Student: What is the target, and where is it engaged?

Tutor: It is a winged helix DNA-binding domain-containing protein. The site spans strands and neighbouring loops, with a few helix residues.

Student: Here is the target: MTPAEPAPAPAAPDAAGLTHPRRDLDELLTHAVRFSVVAALSGVLKAEFGAVRDSVEVTTPMLSKQVALLEKAGYVEVEKGRVGRRPCTWISLSPEGSAAYARHVAALRAIAGLDH

And the starting binder, a nanobody: EVQLVESGGGVVQPGGSLRLSCAASGFTLSDHSMYWYRQAAGIERELIASIFGNGSTKYVDSVKGRFTISRDNSENTMYLQMNSLRAEDTGLYYCAKVSDSGGGIIRKNGPGLYWGQGTLVTVSS

Here is the predicted structure of the unmutated complex.
């Protein structure tokens, strides 16, 4: 049998154990409140700031800080808008945020042994 | 009042292309997130593409790489360029905007959106 040719397939852990799934964890999403915000926006078209705050059960200053960090990273989109005549702030998951969330969850599942 | 008018649907063979248009009135399209949905017979409407106020775009996996959402702010019109069409792309295509009277959490398949009348795309040989 000839030796196996190199393949373009993604790297798997070899006998040296060089690739652990924790390396795929997202640094920003390791923070519990940021993860909770992104998870709450998963499956949602968009949500008001106050609805997100109430859903993740944090204070307004805490949510404001974490949303700003997520926006700076490009994970959420923030839009000014209105509900009727009331101004509001809409938050939604960006394409980058959606991909980061999926990758982070996949990493957590692999660490926990739930991807078998 | 908000109006959305879709056009550009038709009959096309597998592998073909179509460009759908969504003409908007009653609001400035570029100030809002806008969405494309499709509905096959007997199935709920499915969100397939989004364009955000900042111009970034998001696609479901089934259309990623084949469909491109864009807009022309001077015409107040959004587009969906559909390439490499497949039989499963057959359906009624809608553009959508979140209603100014809705609030809270707007779910992808929930209430709180304005819709156009839809434009029919049929992919068959």
């Amino acid at each position: 049998m000839t030796p196996a040719e190199p393949a373009p397939a993604p790297a798997a852990p070899d006998a040296a154990g060089l690739t652990h799934p924790r390396r795929d964890l997202d640094e920003l999403l390791t923070h519990a409140v940021r993860f909770s915000v992104v998870a709450a926006l998963s499956g949602v078209l968009k949500a008001e700031f106050g609805a997100v705050r109430d859903s993740v059960e944090v204070t307004t200053p805490m949510l404001s800080k974490q949303v700003a960090l997520l926006e700076k990273a490009g994970y959420v989109e923030v839009e000014k808008g209105r509900v009727g005549r009331r101004p509001c702030t809409w938050i939604s998951l960006s394409p980058e945020g959606s991909a980061a969330y999926a990758r982070h969850v996949a990493a957590l599942r692999a660490i926990a042994g739930l991807d078998h | 009042e908000v109006q959305l008018v879709e056009s550009g649907g038709g009959v096309v063979q597998p592998g073909g292309s179509l460009r759908l248009s969504c003409a908007a009135s009653g609001f400035t399209l570029s100030d809002h997130s806008m969405y494309w949905y499709r509905q096959a017979a007997g199935i709920e409407r499915e969100l397939i593409a989004s364009i955000f106020g900042n111009g970034s775009t998001k696609y479901v996996d089934s259309v990623k790489g084949r469909f491109t959402i864009s807009r022309d702010n001077s015409e107040n019109t959004m587009y969906l360029q559909m390439n490499s069409l497949r039989a499963e792309d057959t359906g009624l295509y809608y553009c959508a905007k979140v209603s100014d009277s809705g609030g809270g959490i707007i779910r992808k398949n929930g209430p709180g959106l304005y819709w156009g009348q839809g434009t029919l795309v049929t992919v068959s040989s």

Tutor: Numbering runs sequentially along each chain, with no antibody scheme. All structures and binding outcomes here are computed, and none has been measured.

Student: Does binding rise after D100→Y in the binder's CDR3?

Tutor: No, predicted binding falls sharply. D100 makes a backbone-to-backbone hydrogen bond with target G84, whereas the variant has no reliable bound structure. Tyrosine could make the same bond, so its bulk or the lost charge may be responsible. D100 stays.

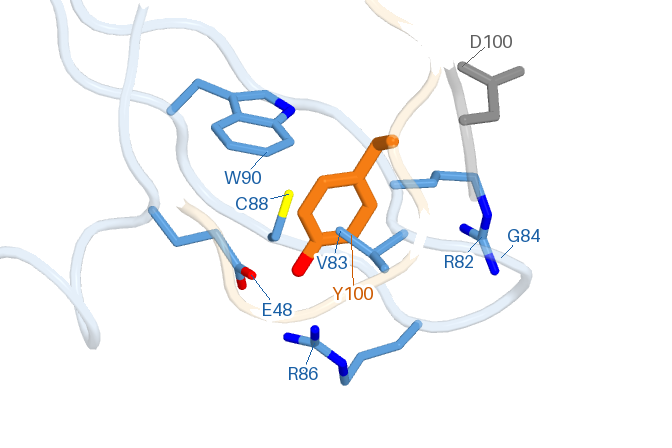
D100→Y on the earlier pose near target V83, G84 and R86, with the old side chain gray, the new one orange and target residues blue. Only one of the repeated predictions is pictured each time, with dashes for its possible hydrogen bonds; the description keeps to bonds found in a majority of the models.

Student: Does V98→Y, also in CDR3, improve recognition?

Tutor: No, modelled recognition becomes far worse. Valine rests against target K46, and with tyrosine the binder cannot be placed confidently. There may be too little room for a ring.

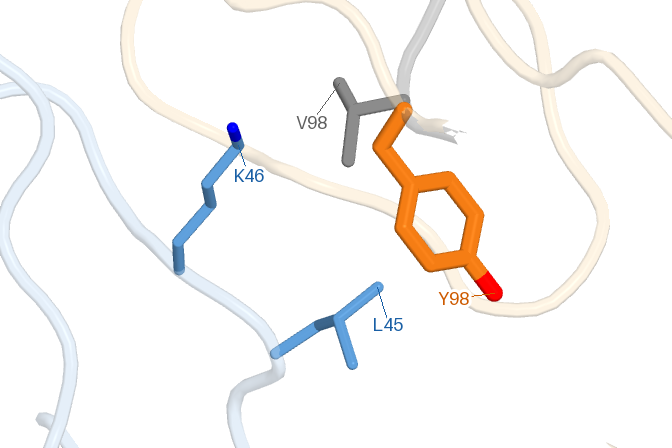
V98→Y on the earlier pose, beside target L45 and K46.

Student: V98→W: keep or toss?

Tutor: Toss; expected binding is much weaker. Valine's contact with target K46 again gives way to an uncertain pose. Both aromatic mutations suggest that this position needs a compact side chain.

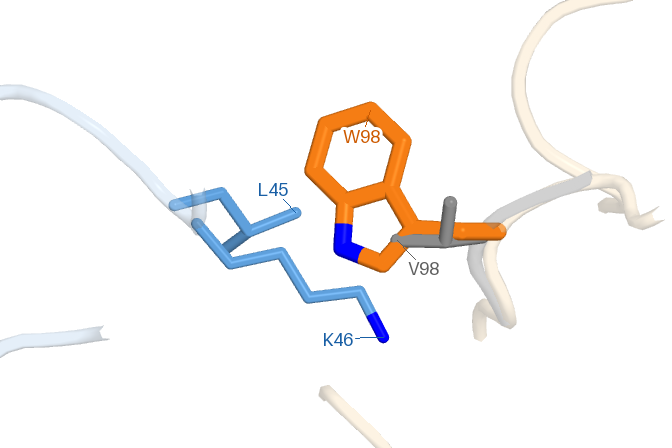
V98→W on the earlier pose, beside target L45 and K46.

Student: Is N54→S in CDR2 an upgrade?

Tutor: Yes, it's a predicted upgrade, and it enters the working design. Both side chains hydrogen-bond to E77 on a target strand, and binder V98 gains contact with target W90. The shorter serine may let the surfaces settle together while still donating to the carboxylate.

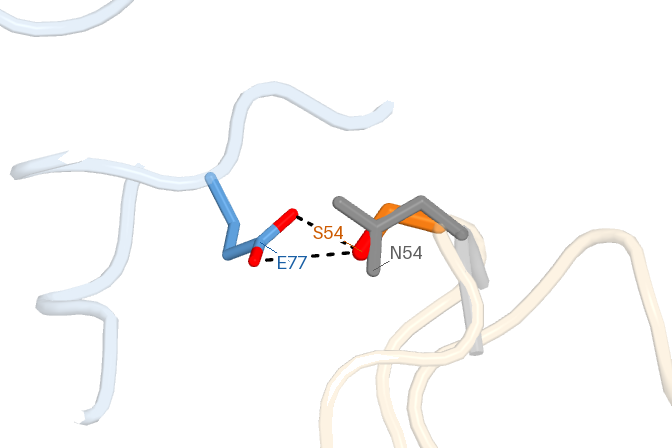
N54→S beside target E77.

Student: Does binding rise after I106→P in CDR3?

Tutor: No, computed binding drops steeply, with no dependable pose. Isoleucine packs against target L45 and W90, while its backbone pairs with those of target L45 and K46. Proline lacks an amide hydrogen and restricts the chain, which probably disrupts that pairing.

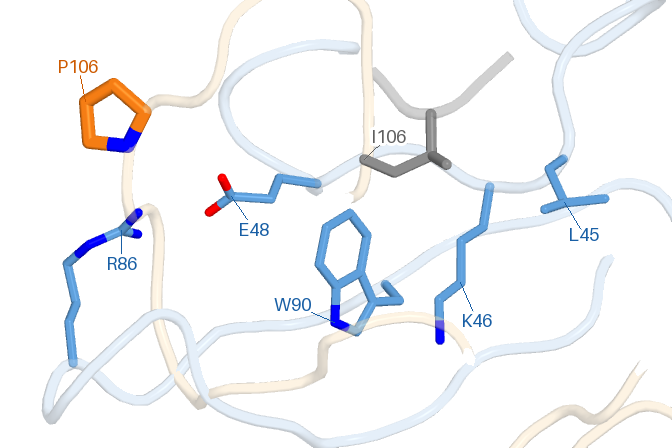
I106→P on the earlier pose, near target L45, K46 and W90.

Student: Does G104→H in the same loop improve recognition?

Tutor: No, predicted recognition worsens. Glycine's backbone makes two hydrogen bonds to target E48; histidine keeps only the one to E48's backbone. It adds contact with target V83, as does binder I106 with target K46. However, binder S33 loses its backbone bond to target E79, and binder V98 and I105 lose target W90 and A47, respectively. Accommodating a side chain may shift the loop.

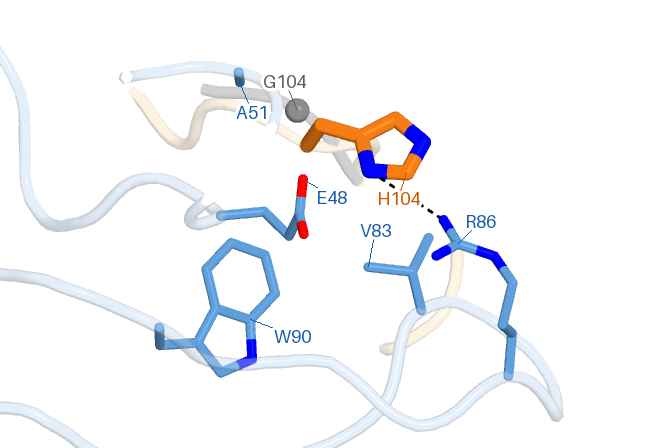
G104→H among target E48, A51 and V83.

Student: Keep or toss S54→H?

Tutor: Toss; modelled binding weakens. Serine's bond to target E77 disappears, and histidine finds no lasting partner. Binder S56 also loses E77, while the S33 backbone bond to target E79 and V98's packing against target W90 go too. The ring seems too large for this polar cluster.

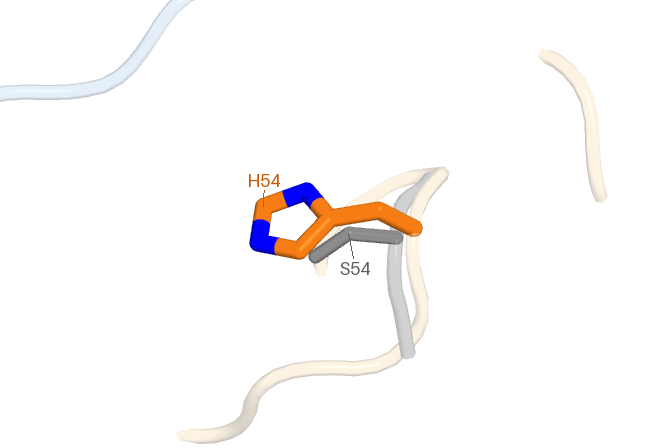
S54→H, with the old binder laid onto the new pose.

Student: Is I106→F an upgrade over the working design?

Tutor: No, it's a predicted downgrade. Phenylalanine retains the backbone bonds to target L45 and K46 and still touches W90, but no longer packs against L45. Binder V98 loses target W90, and binder D100 loses its bond to target G84. Isoleucine's branched shape apparently fits better than a flat ring.

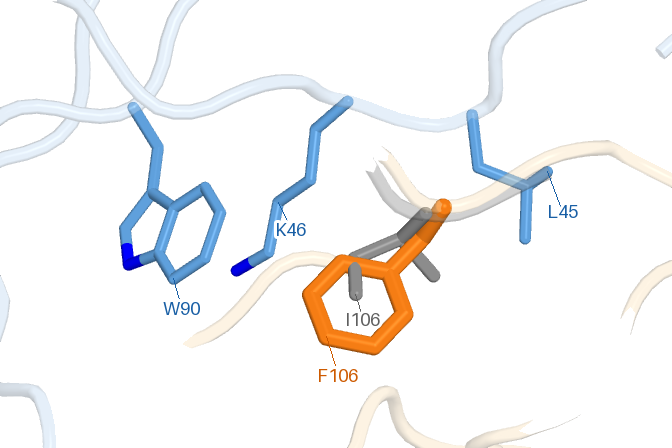
I106→F beside target L45, K46 and W90.

Student: Does binding rise with G104→V?

Tutor: No, it is expected to fall. Valine packs against target E48, A51 and V83, and binder I106 gains target K46, but only the backbone-to-backbone bond to E48 survives. Binder K58 loses its bond to target L93, and binder V98 and I105 lose target W90 and A47. The added packing seemingly cannot repay these losses.

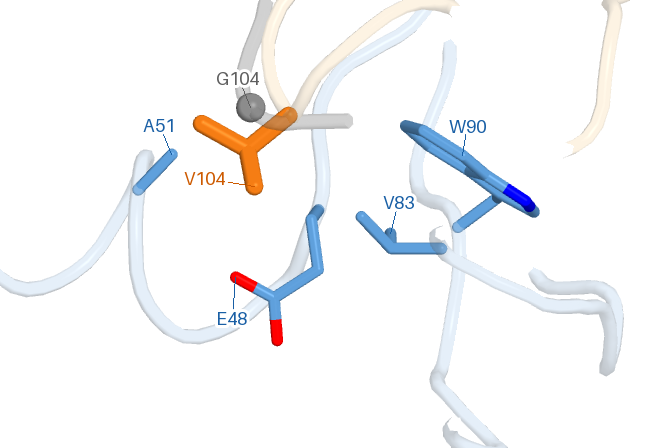
G104→V among target E48, A51, V83 and W90.

Student: Does S33→D in CDR1 give better recognition?

Tutor: No, computed recognition is far poorer, and the pose becomes uncertain. Serine hydrogen-bonds to target E79 through both backbone and side chain. Aspartate would put a negative charge beside that glutamate, so repulsion is a likely cause.

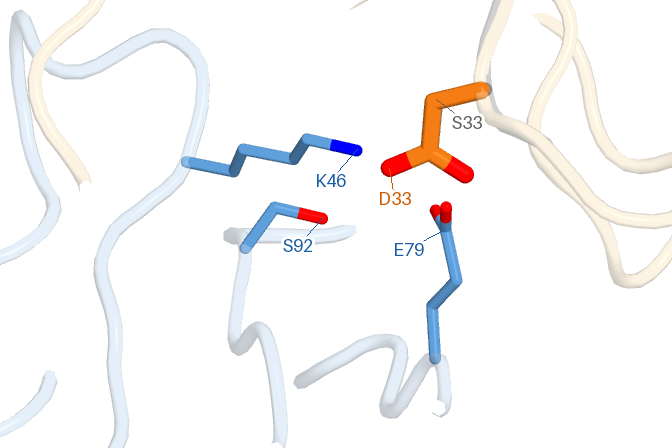
S33→D on the earlier pose, near target K46, E79 and S92.

Student: K108→P in CDR3: keep or toss?

Tutor: Keep; predicted binding improves, so P108 joins S54 in the working design. Lysine lies against target G43 and L45, proline against V44 and L45. Binder R107 also gains contact with target V44, and binder H32 a hydrogen bond to target E79. Proline may steady the loop while offering a nonpolar surface, and unlike at position 106, there is no backbone bond with the target to disrupt.

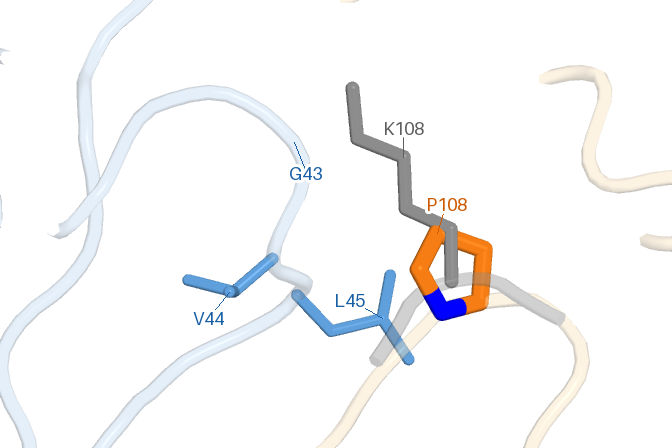
K108→P beside target G43, V44 and L45.

Student: Is G102→A in CDR3 an upgrade?

Tutor: Yes, it's a modelled upgrade, and it is carried forward. Both residues only graze target V83 and W90, and binder V98 loses its W90 contact, so the contacts don't explain the gain. Alanine might reduce the loop's flexibility.

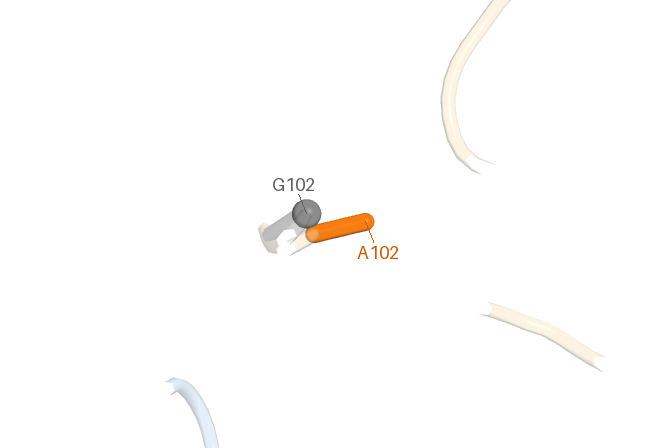
G102→A in the binder.

Student: Does binding rise after G104→A?

Tutor: No, predicted binding falls a long way. Alanine keeps the bond to target E48's backbone but loses the other E48 bond, and binder I105 loses target A47. All three mutations here share those losses, suggesting that the loop needs a shape glycine allows. The contacts don't explain why alanine costs so much.

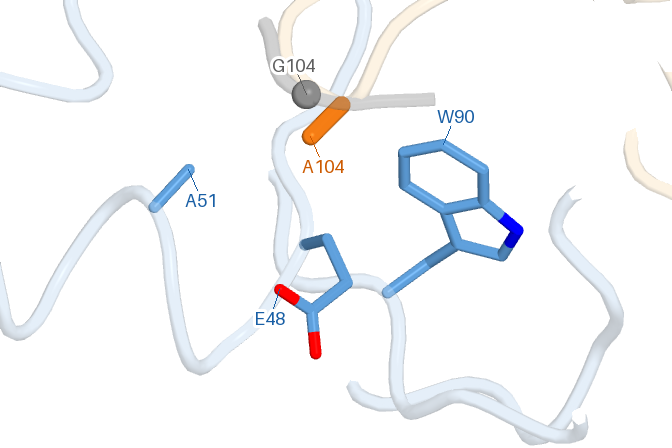
G104→A near target E48, A51 and W90.

Student: Does H32→K in CDR1 improve recognition?

Tutor: No; computed recognition is about the same. In the current working design, histidine only brushes target E79, and lysine does likewise. The positive charge apparently finds no steady salt bridge, and H32 stays.

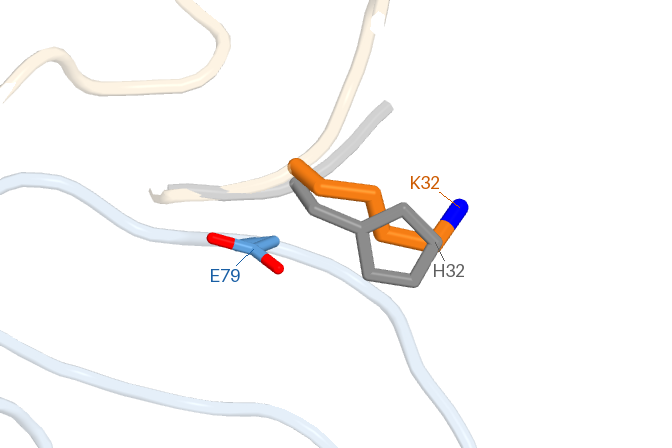
H32→K near target E79.

Student: Keep or toss S54→T?

Tutor: Either; expected binding hardly changes, so the working design retains serine. Threonine preserves the hydrogen bond to target E77 and adds packing against it. A small hydroxyl-bearing side chain seems to be what counts.

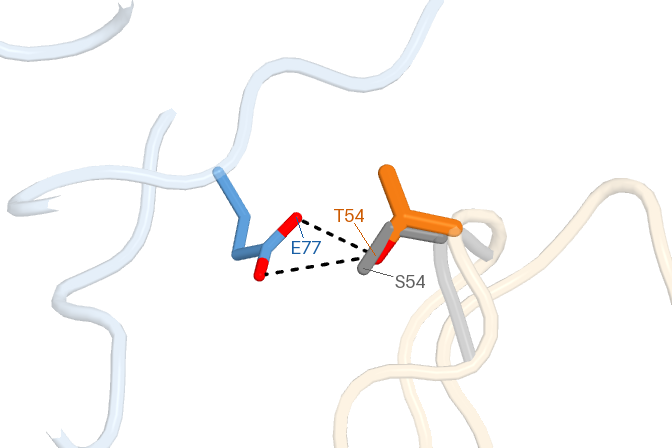
S54→T beside target E77.

Student: Which variant ranks best overall?

Tutor: The one combining N54→S, G102→A and K108→P. Its predicted binding is far better than the starting design's, and its interface is modelled with confidence.

Its sequence is: EVQLVESGGGVVQPGGSLRLSCAASGFTLSDHSMYWYRQAAGIERELIASIFGSGSTKYVDSVKGRFTISRDNSENTMYLQMNSLRAEDTGLYYCAKVSDSAGGIIRPNGPGLYWGQGTLVTVSS

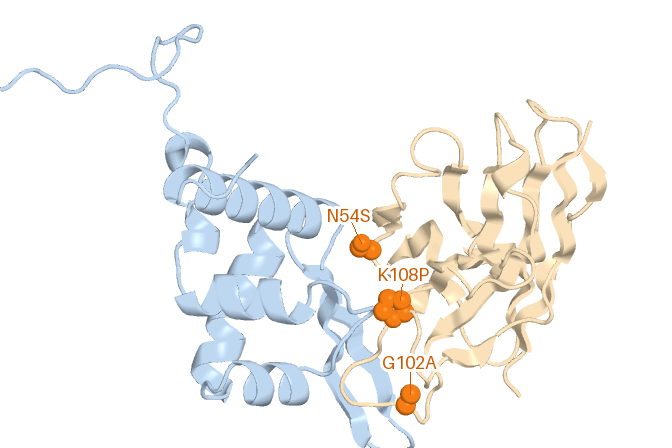
The whole final complex, with the target pale blue, the binder pale orange and side chains that differ from the start as orange spheres.

Student: What does this target want from a binder?

Tutor: The predictions favor a CDR3 that pairs backbone to backbone with target loops: binder D100 with G84, G104 with E48, and I106 with L45 and K46. Nonpolar packing surrounds those bonds. Binder Y35, L47, I106, P108 and L113 gather around target L45, while binder I105 covers target V44, A47 and A51. Among the binder residues compared, the preferences are compact valine at 98, aspartate at 100, alanine at 102, glycine at 104, branched isoleucine at 106 and proline at 108.

Along the target's acidic strand, they favor small hydroxyl donors: binder S33 for E79, and serine or threonine at 54, alongside S56, for E77. Binder F52 packs against target E77 and P95, and binder K58 reaches target L93, P95 and S98, though no variant tests either position.

They disfavor aromatic rings at binder positions 98, 100 and 106, histidine at 54, a negative charge at 33, a side chain at 104, and proline at 106, where the backbone pairs with the target.